The starting design is a 90-residue minibinder against the electron transport protein SCO1/SenC from Gammaproteobacteria, possibly one domain of it.

Target: MKQWLQISSVILMLALSGQAYAEDGKASLPDDSIYHLNSEWVTQDEQTINIQSLSGKQQVVSLIYTHCMHTCPTIVATMQNIEKKLPQDVLDNTEFVLISLTPASDTAKVLKEFAEKRKLNPERWTLLTGDKQDVRSLAMALNIRYKKSEDNEVAHSNVFTLLDEQGRIVFQEVGDINKVDETVAKIVSR

Starting design: MSRLRIIPRSNSNALPYLFSIYDDDDDEEDRYDLAIRPRRVRGPDGRLRTRYLVELYRYDGELVFTSELVESEEEAIEVAIAAFRRLRRQ

Predicted starting complex, target first:
């Protein structure tokens, strides 16, 4: 009896929440936009942004942690090579985003140092840290698996995601430096 | 008797549906994340129908339960609760 009442309450909350969040006067986000998370993040420059502020340009996104190994994984290098090879008109509509999987240790300062060490272009690259729960929600929305191991390493998919201008997933790929030309062609032809 | 909570993590019109699932007295480390992912499936009559995949994740991000496809959102919630209870006994 109580379980059925609680189940009914959950279903009702879902329906009411949907009505409460459908605002007129704003362009509606598509149902499958990850910007529905409506989460707040802190950039490497200590600015607080809402994830919806990424709307308007396509975003090449990856989840990372800065303590992994002596070199950043292939994923960041792959994203940098994509940036270098995109035609200028596509690049002008493209941004690159790295989100920390370990926000407790990856402060804004740590992210800033990471960006400087890797020579990421600050005009086009944003590094985000946030609340642990929001990181989990974002990973789930992107369908990206990660797990902290017993030795404090983080196991995660070596995947980047292209988001369109409204935050929909266009495609996801494993970071592979040998496939950059193919990936650039996919981005250009979308 | 702790009360079960299933708390949305995104706007209710977002897909997939994302929730935190836990008992009231759970510490953060005992809370789980729940995803309910719609899937379009062609039935024997040739029509596309929506079915649902249920996933539970531990607080550290590990996927620890994946359901068979179920026919409704109500069934998906029931499956999620049953799976959560089973995992909590371990």
């Amino acid at each position: 009896m109580k379980q059925w009442l609680q189940i009914s309450s959950v279903i009702l909350m879902l329906a009411l929440s949907g009505q409460a969040y459908a605002e007129d006067g704003k362009a509606s986000l598509p149902d499958d936009s990850i910007y529905h998370l409506n989460s707040e993040w802190v950039t490497q420059d200590e600015q607080t942004i809402n994830i919806q502020s990424l709307s308007g340009k396509q975003q090449v996104v990856s989840l990372i942690y800065t303590h992994c190994m002596h070199t950043c994984p292939t994923i960041v290098a792959t994203m940098q090579n994509i940036e270098k090879k995109l035609p200028q008109d596509v690049l002008d509509n493209t941004e690159f985003v790295l989100i920390s999987l370990t926000p407790a240790s990856d402060t804004a300062k740590v992210l800033k140092e990471f960006a400087e060490k890797r020579k990421l272009n600050p005009e086009r690259w944003t590094l985000l840290t946030g609340d642990k729960q929001d990181v989990r929600s974002l990973a789930m929305a992107l369908n990206i698996r990660y797990k902290k191991s017993e030795d404090n390493e983080v196991a995660h998919s070596n995947v980047f995601t292209l988001l369109d201008e409204q935050g929909r997933i266009v495609f996801q790929e494993v970071g592979d430096i040998n496939k950059v030309d193919e990936t650039v062609a996919k981005i250009v032809s979308r | 008797m702790s009360r079960l909570r299933i708390i949305p993590r995104s706007n209710s019109n977002a897909l997939p549906y994302l929730f935190s699932i836990y008992d009231d007295d759970d510490d953060e480390e005992d809370r789980y994340d729940l995803a309910i992912r719609p899937r379009r499936v062609r039935g024997p009559d040739g029509r596309l129908r929506t079915r649902y995949l249920v996933e539970l994740y531990r607080y550290d991000g590990e996927l620890v339960f994946t359901s068979e496809l179920v026919e409704s959102e109500e069934e998906a919630i029931e499956v999620a609760i049953a799976a959560f209870r089973r995992l909590r006994r371990q």

The binder's first strands and its helix meet the target's greasy N-terminal helix, around Ile7, Val10 and Leu14. The binder's sheet continues past the target's Asp31 and His36 and covers the helix bearing Gln133, Arg136 and Met140. At the far edge, binder glutamates pair with the target's Arg145 and Lys147. All structures here are predicted, and each outcome comes from comparing computed interfaces, with nothing measured.

## Variant 1: positions 20 and 63

With Ser20Asp and Leu63Phe, the design ranks far higher. On the binder's second strand, Asp20 keeps the serine's hydrogen bond to target Gln133 and brings negative charge to a basic region. In a loop, Phe63 lies against target Arg145 as leucine did, and its flat ring may suit arginine better. The pose also shifts, so neither edit can take sole credit. Both carry forward.

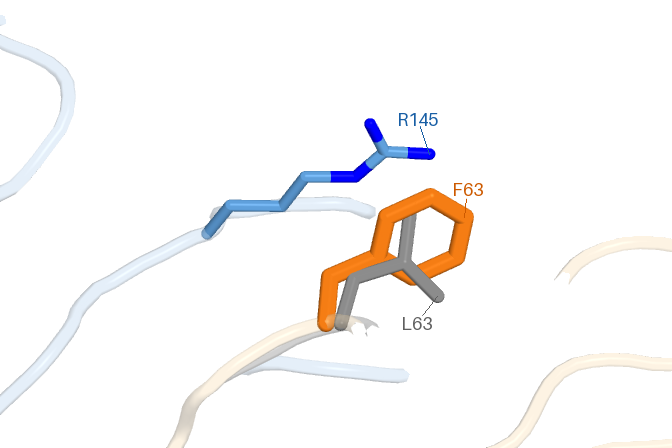
Leu63Phe beside target Arg145, with the old side chain gray, the new one orange and target residues blue. Here and below, any dashes link polar atoms that lie close in one sampled model; only those that persist from model to model count as bonds in the text.

## Variant 2: positions 33 and 59

Asp33Asn with Tyr59Lys ranks far lower than the best design so far, and the model cannot place the binder reliably. Asp33, on the third strand, had a salt bridge to target Arg136, while the loop residue Tyr59 rested against the same arginine. Removing a negative charge and adding a positive one probably makes this pairing unfavorable.

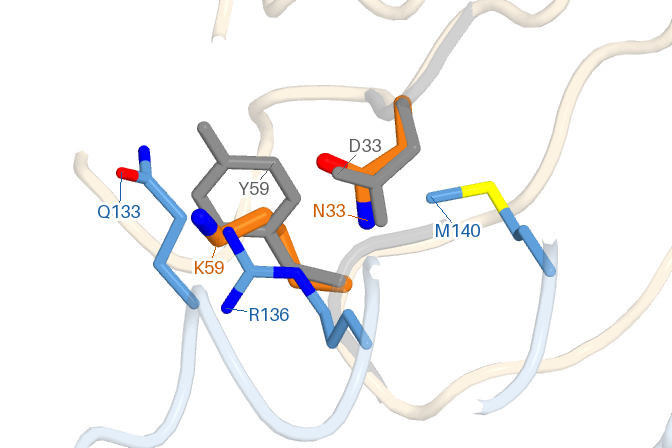
Asp33Asn and Tyr59Lys laid onto the earlier pose, with target Gln133, Arg136 and Met140.

## Variant 3: positions 9, 33, 57 and 63

Combining Arg9Ser, Asp33Gln, Tyr57Phe and Phe63Arg ranks far lower, leaving the pose uncertain. Binder Arg9 had hydrogen-bonded to target Ser137, and Tyr57 had touched target Met140. Position 33 again loses the charge that paired with target Arg136, and position 63 puts a like charge where the ring met target Arg145. Any of these could contribute.

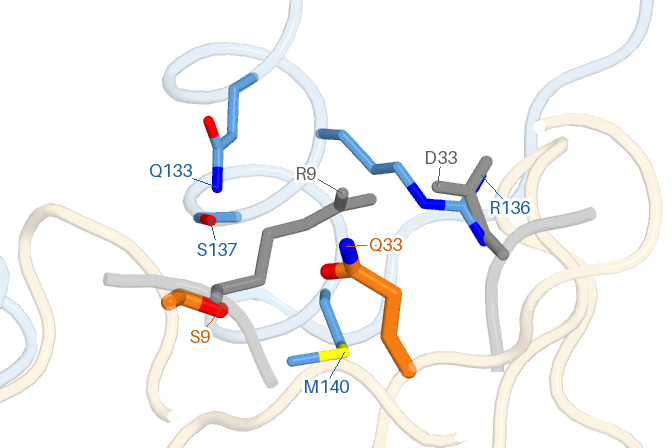
Arg9Ser and Asp33Gln, with target Gln133, Arg136, Ser137 and Met140.

## Variant 4: positions 9, 14, 59 and 63

Arg9Gln, Ala14Gln, Tyr59His and Phe63Trp together rank far lower. No dependable pose emerges. Binder Ala14 had nestled against target His36 and Leu37, where glutamine may not fit. The other edits alter the partners of target Ser137, Arg136 and Arg145, so the cause stays unresolved.

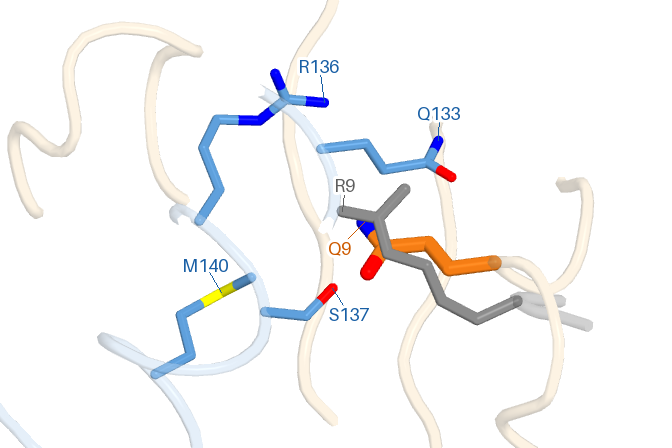
Arg9Gln laid onto the earlier pose, with target Gln133, Arg136, Ser137 and Met140.

## Variant 5: positions 10, 11 and 48

The variant with Ser10Leu, Asn11Leu and Leu48Glu ranks higher. On the first strand, Ser10 had no lasting contact, whereas Leu10 rests on target His36 and Leu37. Position 11 moves from target Leu37 to Leu14 and Ser17. The pose shifts, bringing the binder's helix against target Ile7, Val10 and Ile11.

Better cover of nonpolar surface is a likely explanation, since position 48 makes no consistent contact in either form. All three edits are kept.

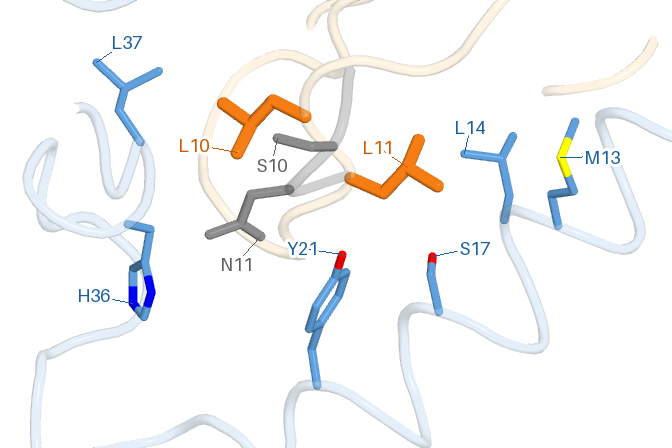
Asn11Leu and Ser10Leu, with the old binder laid onto the new pose, near target Leu14, Ser17, His36 and Leu37.

## Variant 6: position 73

Glu73Asp alone ranks far lower. In the binder's helix, Glu73 lay against target Leu14, and the aspartate makes no stable contact. The pose shifts, and nearby contacts with target Val10 and Ile11 disappear. Because the charge is unchanged, reach probably matters: glutamate's extra methylene can touch a leucine while leaving its carboxylate exposed.

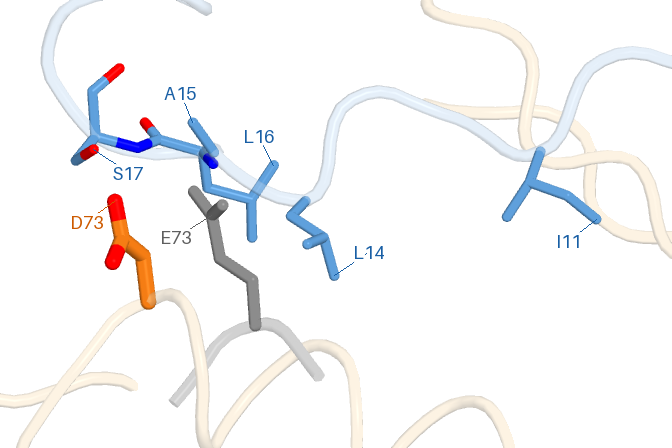
Glu73Asp, with target Ile11, Leu14 and Ser17.

## Variant 7: positions 15, 17 and 18

Leu15Tyr, Tyr17Phe and Leu18Tyr leave the design ranking far lower, without a trustworthy pose. All lie on the second strand. Leu15 had met target Asp32, Ser33 and Ile34, Tyr17 had met target Leu14, and Leu18 had met target Ser137 and Met140. The new tyrosines may be too bulky, though the lost hydroxyl at position 17 could also matter.

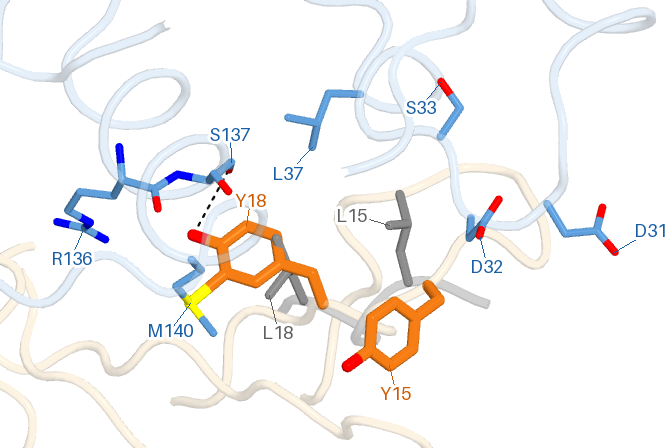
Leu15Tyr and Leu18Tyr, with target Asp32, Ser33, Ser137 and Met140.

## Variant 8: position 16

Pro16Val by itself ranks higher. The proline only grazed target Met140 and Ala141, while valine sits against Ala141. Binder Tyr59 also gains a backbone hydrogen bond to target Arg136. Valine suits a strand and restores the backbone NH that proline lacks, so the gain may reflect both strand geometry and nonpolar fit. It joins the best design so far.

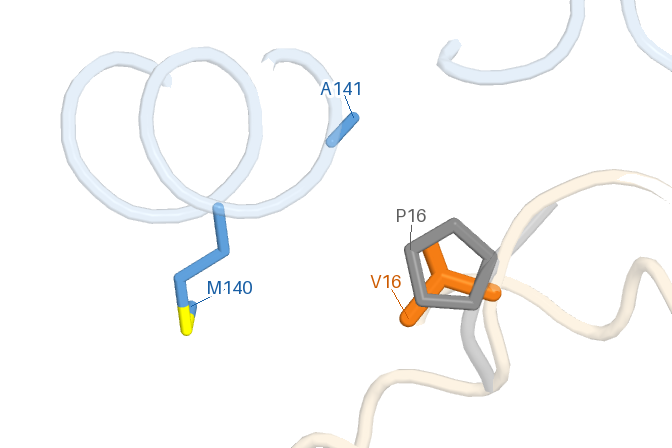
Pro16Val beside target Met140 and Ala141.

## Variant 9: positions 30, 60 and 63

With the loop edits Asp30Tyr, Asp60Pro and Phe63Val, the design ranks far lower. Position 30 stays out of steady contact, and Val63 still meets target Arg145. Pro60 reaches target Arg136 and Tyr146, but binder Tyr59 loses its hold on Arg136, and binder Arg37 loses its hydrogen bond to target Asn143. Proline may reshape the loop at its neighbor's expense.

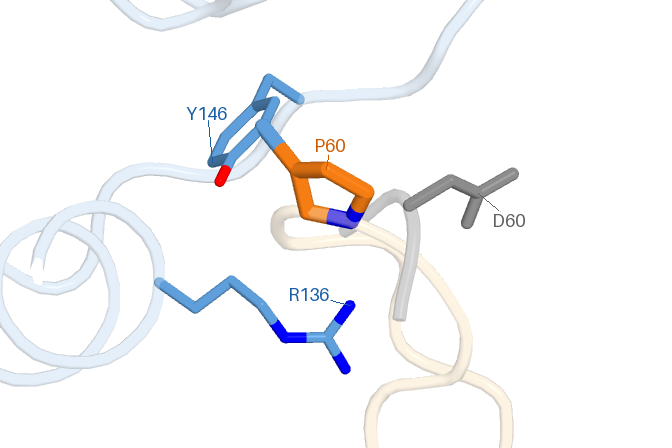
Asp60Pro, with the old binder laid onto the new pose, near target Arg136 and Tyr146.

## Variant 10: positions 11, 17, 37 and 62

Leu11Phe, Tyr17Leu, Arg37Glu and Glu62Met rank far lower as a set, and the binder's placement becomes uncertain. Glutamate cannot donate the hydrogen bonds that Arg37 made to target Asn143 and the Met140 backbone. Methionine cannot keep Glu62's salt bridge to target Lys147. The other edits reshape the side chains that met target Ser17 and Leu14, adding further possible causes.

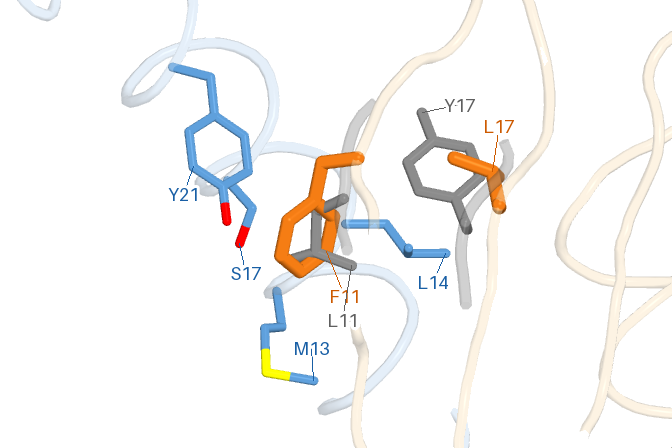
Leu11Phe and Tyr17Leu, with target Met13, Leu14, Ser17 and Tyr21.

## Variant 11: positions 14, 15, 18 and 55

A variant carrying Ala14Tyr, Leu15Ile, Leu18Trp and Glu55Asp ranks far lower and finds no reliable pose. Large rings may crowd the places where Ala14 met target Asp31 and Asp32, and where Leu18 met target Met140. The edits also change the branching beside target Ile34 and shorten the acid that paired with target Arg145.

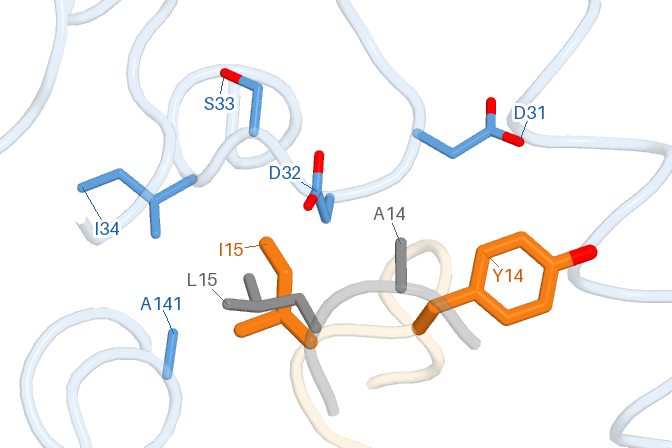
Leu15Ile and Ala14Tyr, with target Asp31, Asp32 and Ile34.

## Variant 12: positions 15 and 63

Leu15Ser with Phe63Glu ranks about level with the best design so far, which stays unchanged. Ser15 gives up the contact with target Ile34, while Glu63 still lies against target Arg145 and adds a salt bridge. Contacts around binder positions 12 to 14 rearrange. A loss and a gain may cancel, or both edits may be tolerated.

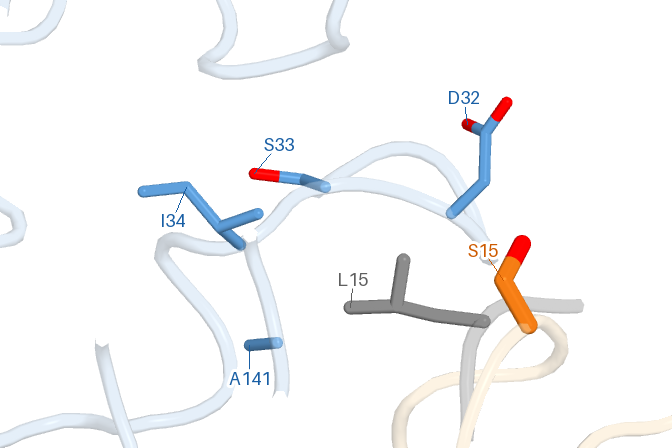
Leu15Ser, with target Asp32, Ser33 and Ile34.

## Variant 13: positions 9 and 63

Arg9Ser and Phe63Leu together rank lower. Despite the like charge of nearby target Arg136, binder Arg9 had hydrogen-bonded to target Ser137 and the Gln133 backbone. Serine only brushes the surface. Leu63 keeps touching target Arg145, but binder Val16 loses target Ala141. The missing hydrogen bonds, the missing ring, or both could explain the drop.

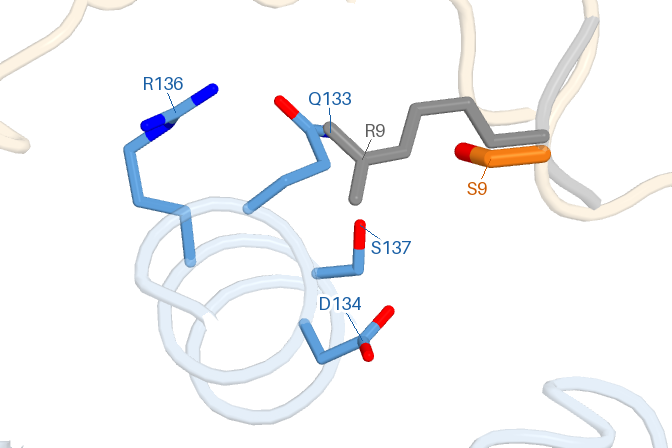
Arg9Ser, with target Gln133, Arg136 and Ser137.

## Variant 14: positions 18 and 61

The pair Leu18Lys and Gly61Ala ranks far lower, with no convincing pose. Lysine puts a charge where leucine covered target Ser137 and Met140, which is probably costly. Gly61 hardly touched the target, but its loop may need glycine's backbone freedom.

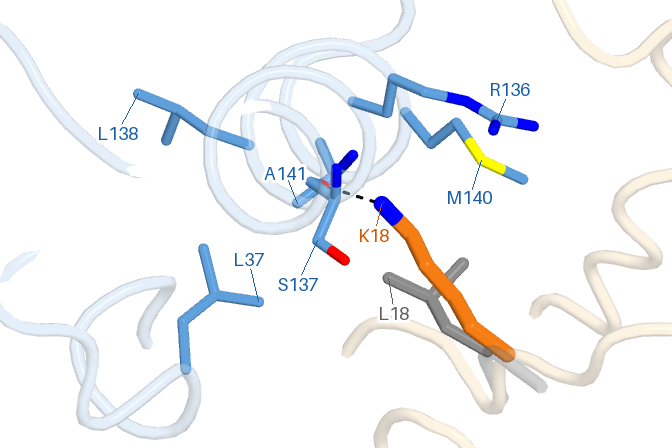
Leu18Lys, with target Arg136, Ser137, Met140 and Ala141.

## Variant 15: positions 9, 11 and 55

Arg9Tyr, Leu11Lys and Glu55Asp produce a design that ranks far lower. Tyr9 loses the arginine's hydrogen bonds, and Lys11 no longer rests on target Ser17. On the fourth strand, Asp55 loses the salt bridge to target Arg145, apparently for lack of reach. Binder Tyr59 also slips off target Arg136, so the losses are spread across the interface.

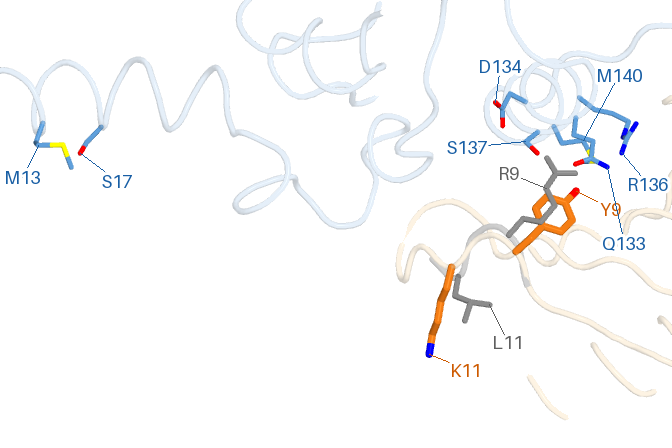
Arg9Tyr and Leu11Lys, with target Ser17, Gln133, Ser137 and Met140.

## Variant 16: positions 6, 23, 60 and 66

With Ile6Leu, Asp23Leu, Asp60Asn and Thr66Glu, the design ranks higher. Leu6 meets target Val10 as isoleucine did, and position 23 still has no steady partner. Asn60 and Glu66 only skim the target, near Lys147 and Arg145 respectively.

Elsewhere, binder Asp20 gains a salt bridge to target Arg136 and binder Leu4 meets target Gln3, while Tyr59 loses its backbone hydrogen bond. The edited residues' own contacts do little to explain the improvement. All four edits are kept.

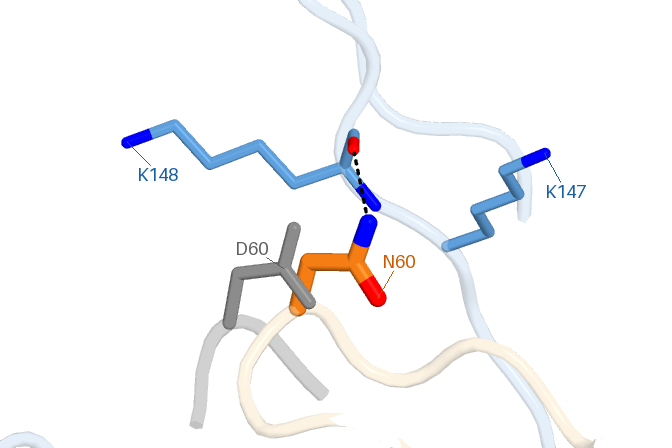
Asp60Asn near target Lys147 and Lys148.

## What this target favors

The best design overall is variant 16, which also inherits the edits of variants 1, 5 and 8. It ranks far higher than the start, and its interface is predicted with confidence.

Final design: MSRLRLIPRLLSNALVYLFDIYLDDDDEEDRYDLAIRPRRVRGPDGRERTRYLVELYRYNGEFVFESELVESEEEAIEVAIAAFRRLRRQ

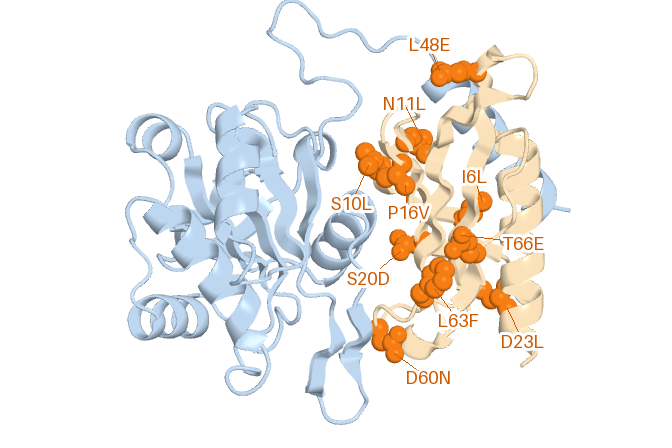
The whole final complex, with the target pale blue, the binder pale orange and side chains that differ from the start as orange spheres.

The predictions favor broad nonpolar cover of the target's N-terminal helix, supplied by binder Leu6, Leu11, Tyr17, Phe19, Ile77 and Ile81, with the long Glu73 reaching target Leu14. They also favor aliphatic side chains on the binder's strands: Leu10 against target His36 and Leu37, Val16 against target Ala141, and Leu18 against target Met140.

The target's arginines are best met with acids and rings: Asp20, Asp33 and Tyr59 at Arg136, and Glu55, Tyr57 and Phe63 at Arg145. Glutamate may also serve at position 63. Binder Arg9 and Arg37 supply hydrogen bonds at either end of the target's Gln133 to Asn143 stretch.

The predictions argue against proline at binder position 16, shortened acids at 55 and 73, loss of the charge at 33, bulky or charged replacements at 18, and new positive charges facing the target's arginines. Only the preferences at 16 and 73 rest on isolated edits, so the others are less certain.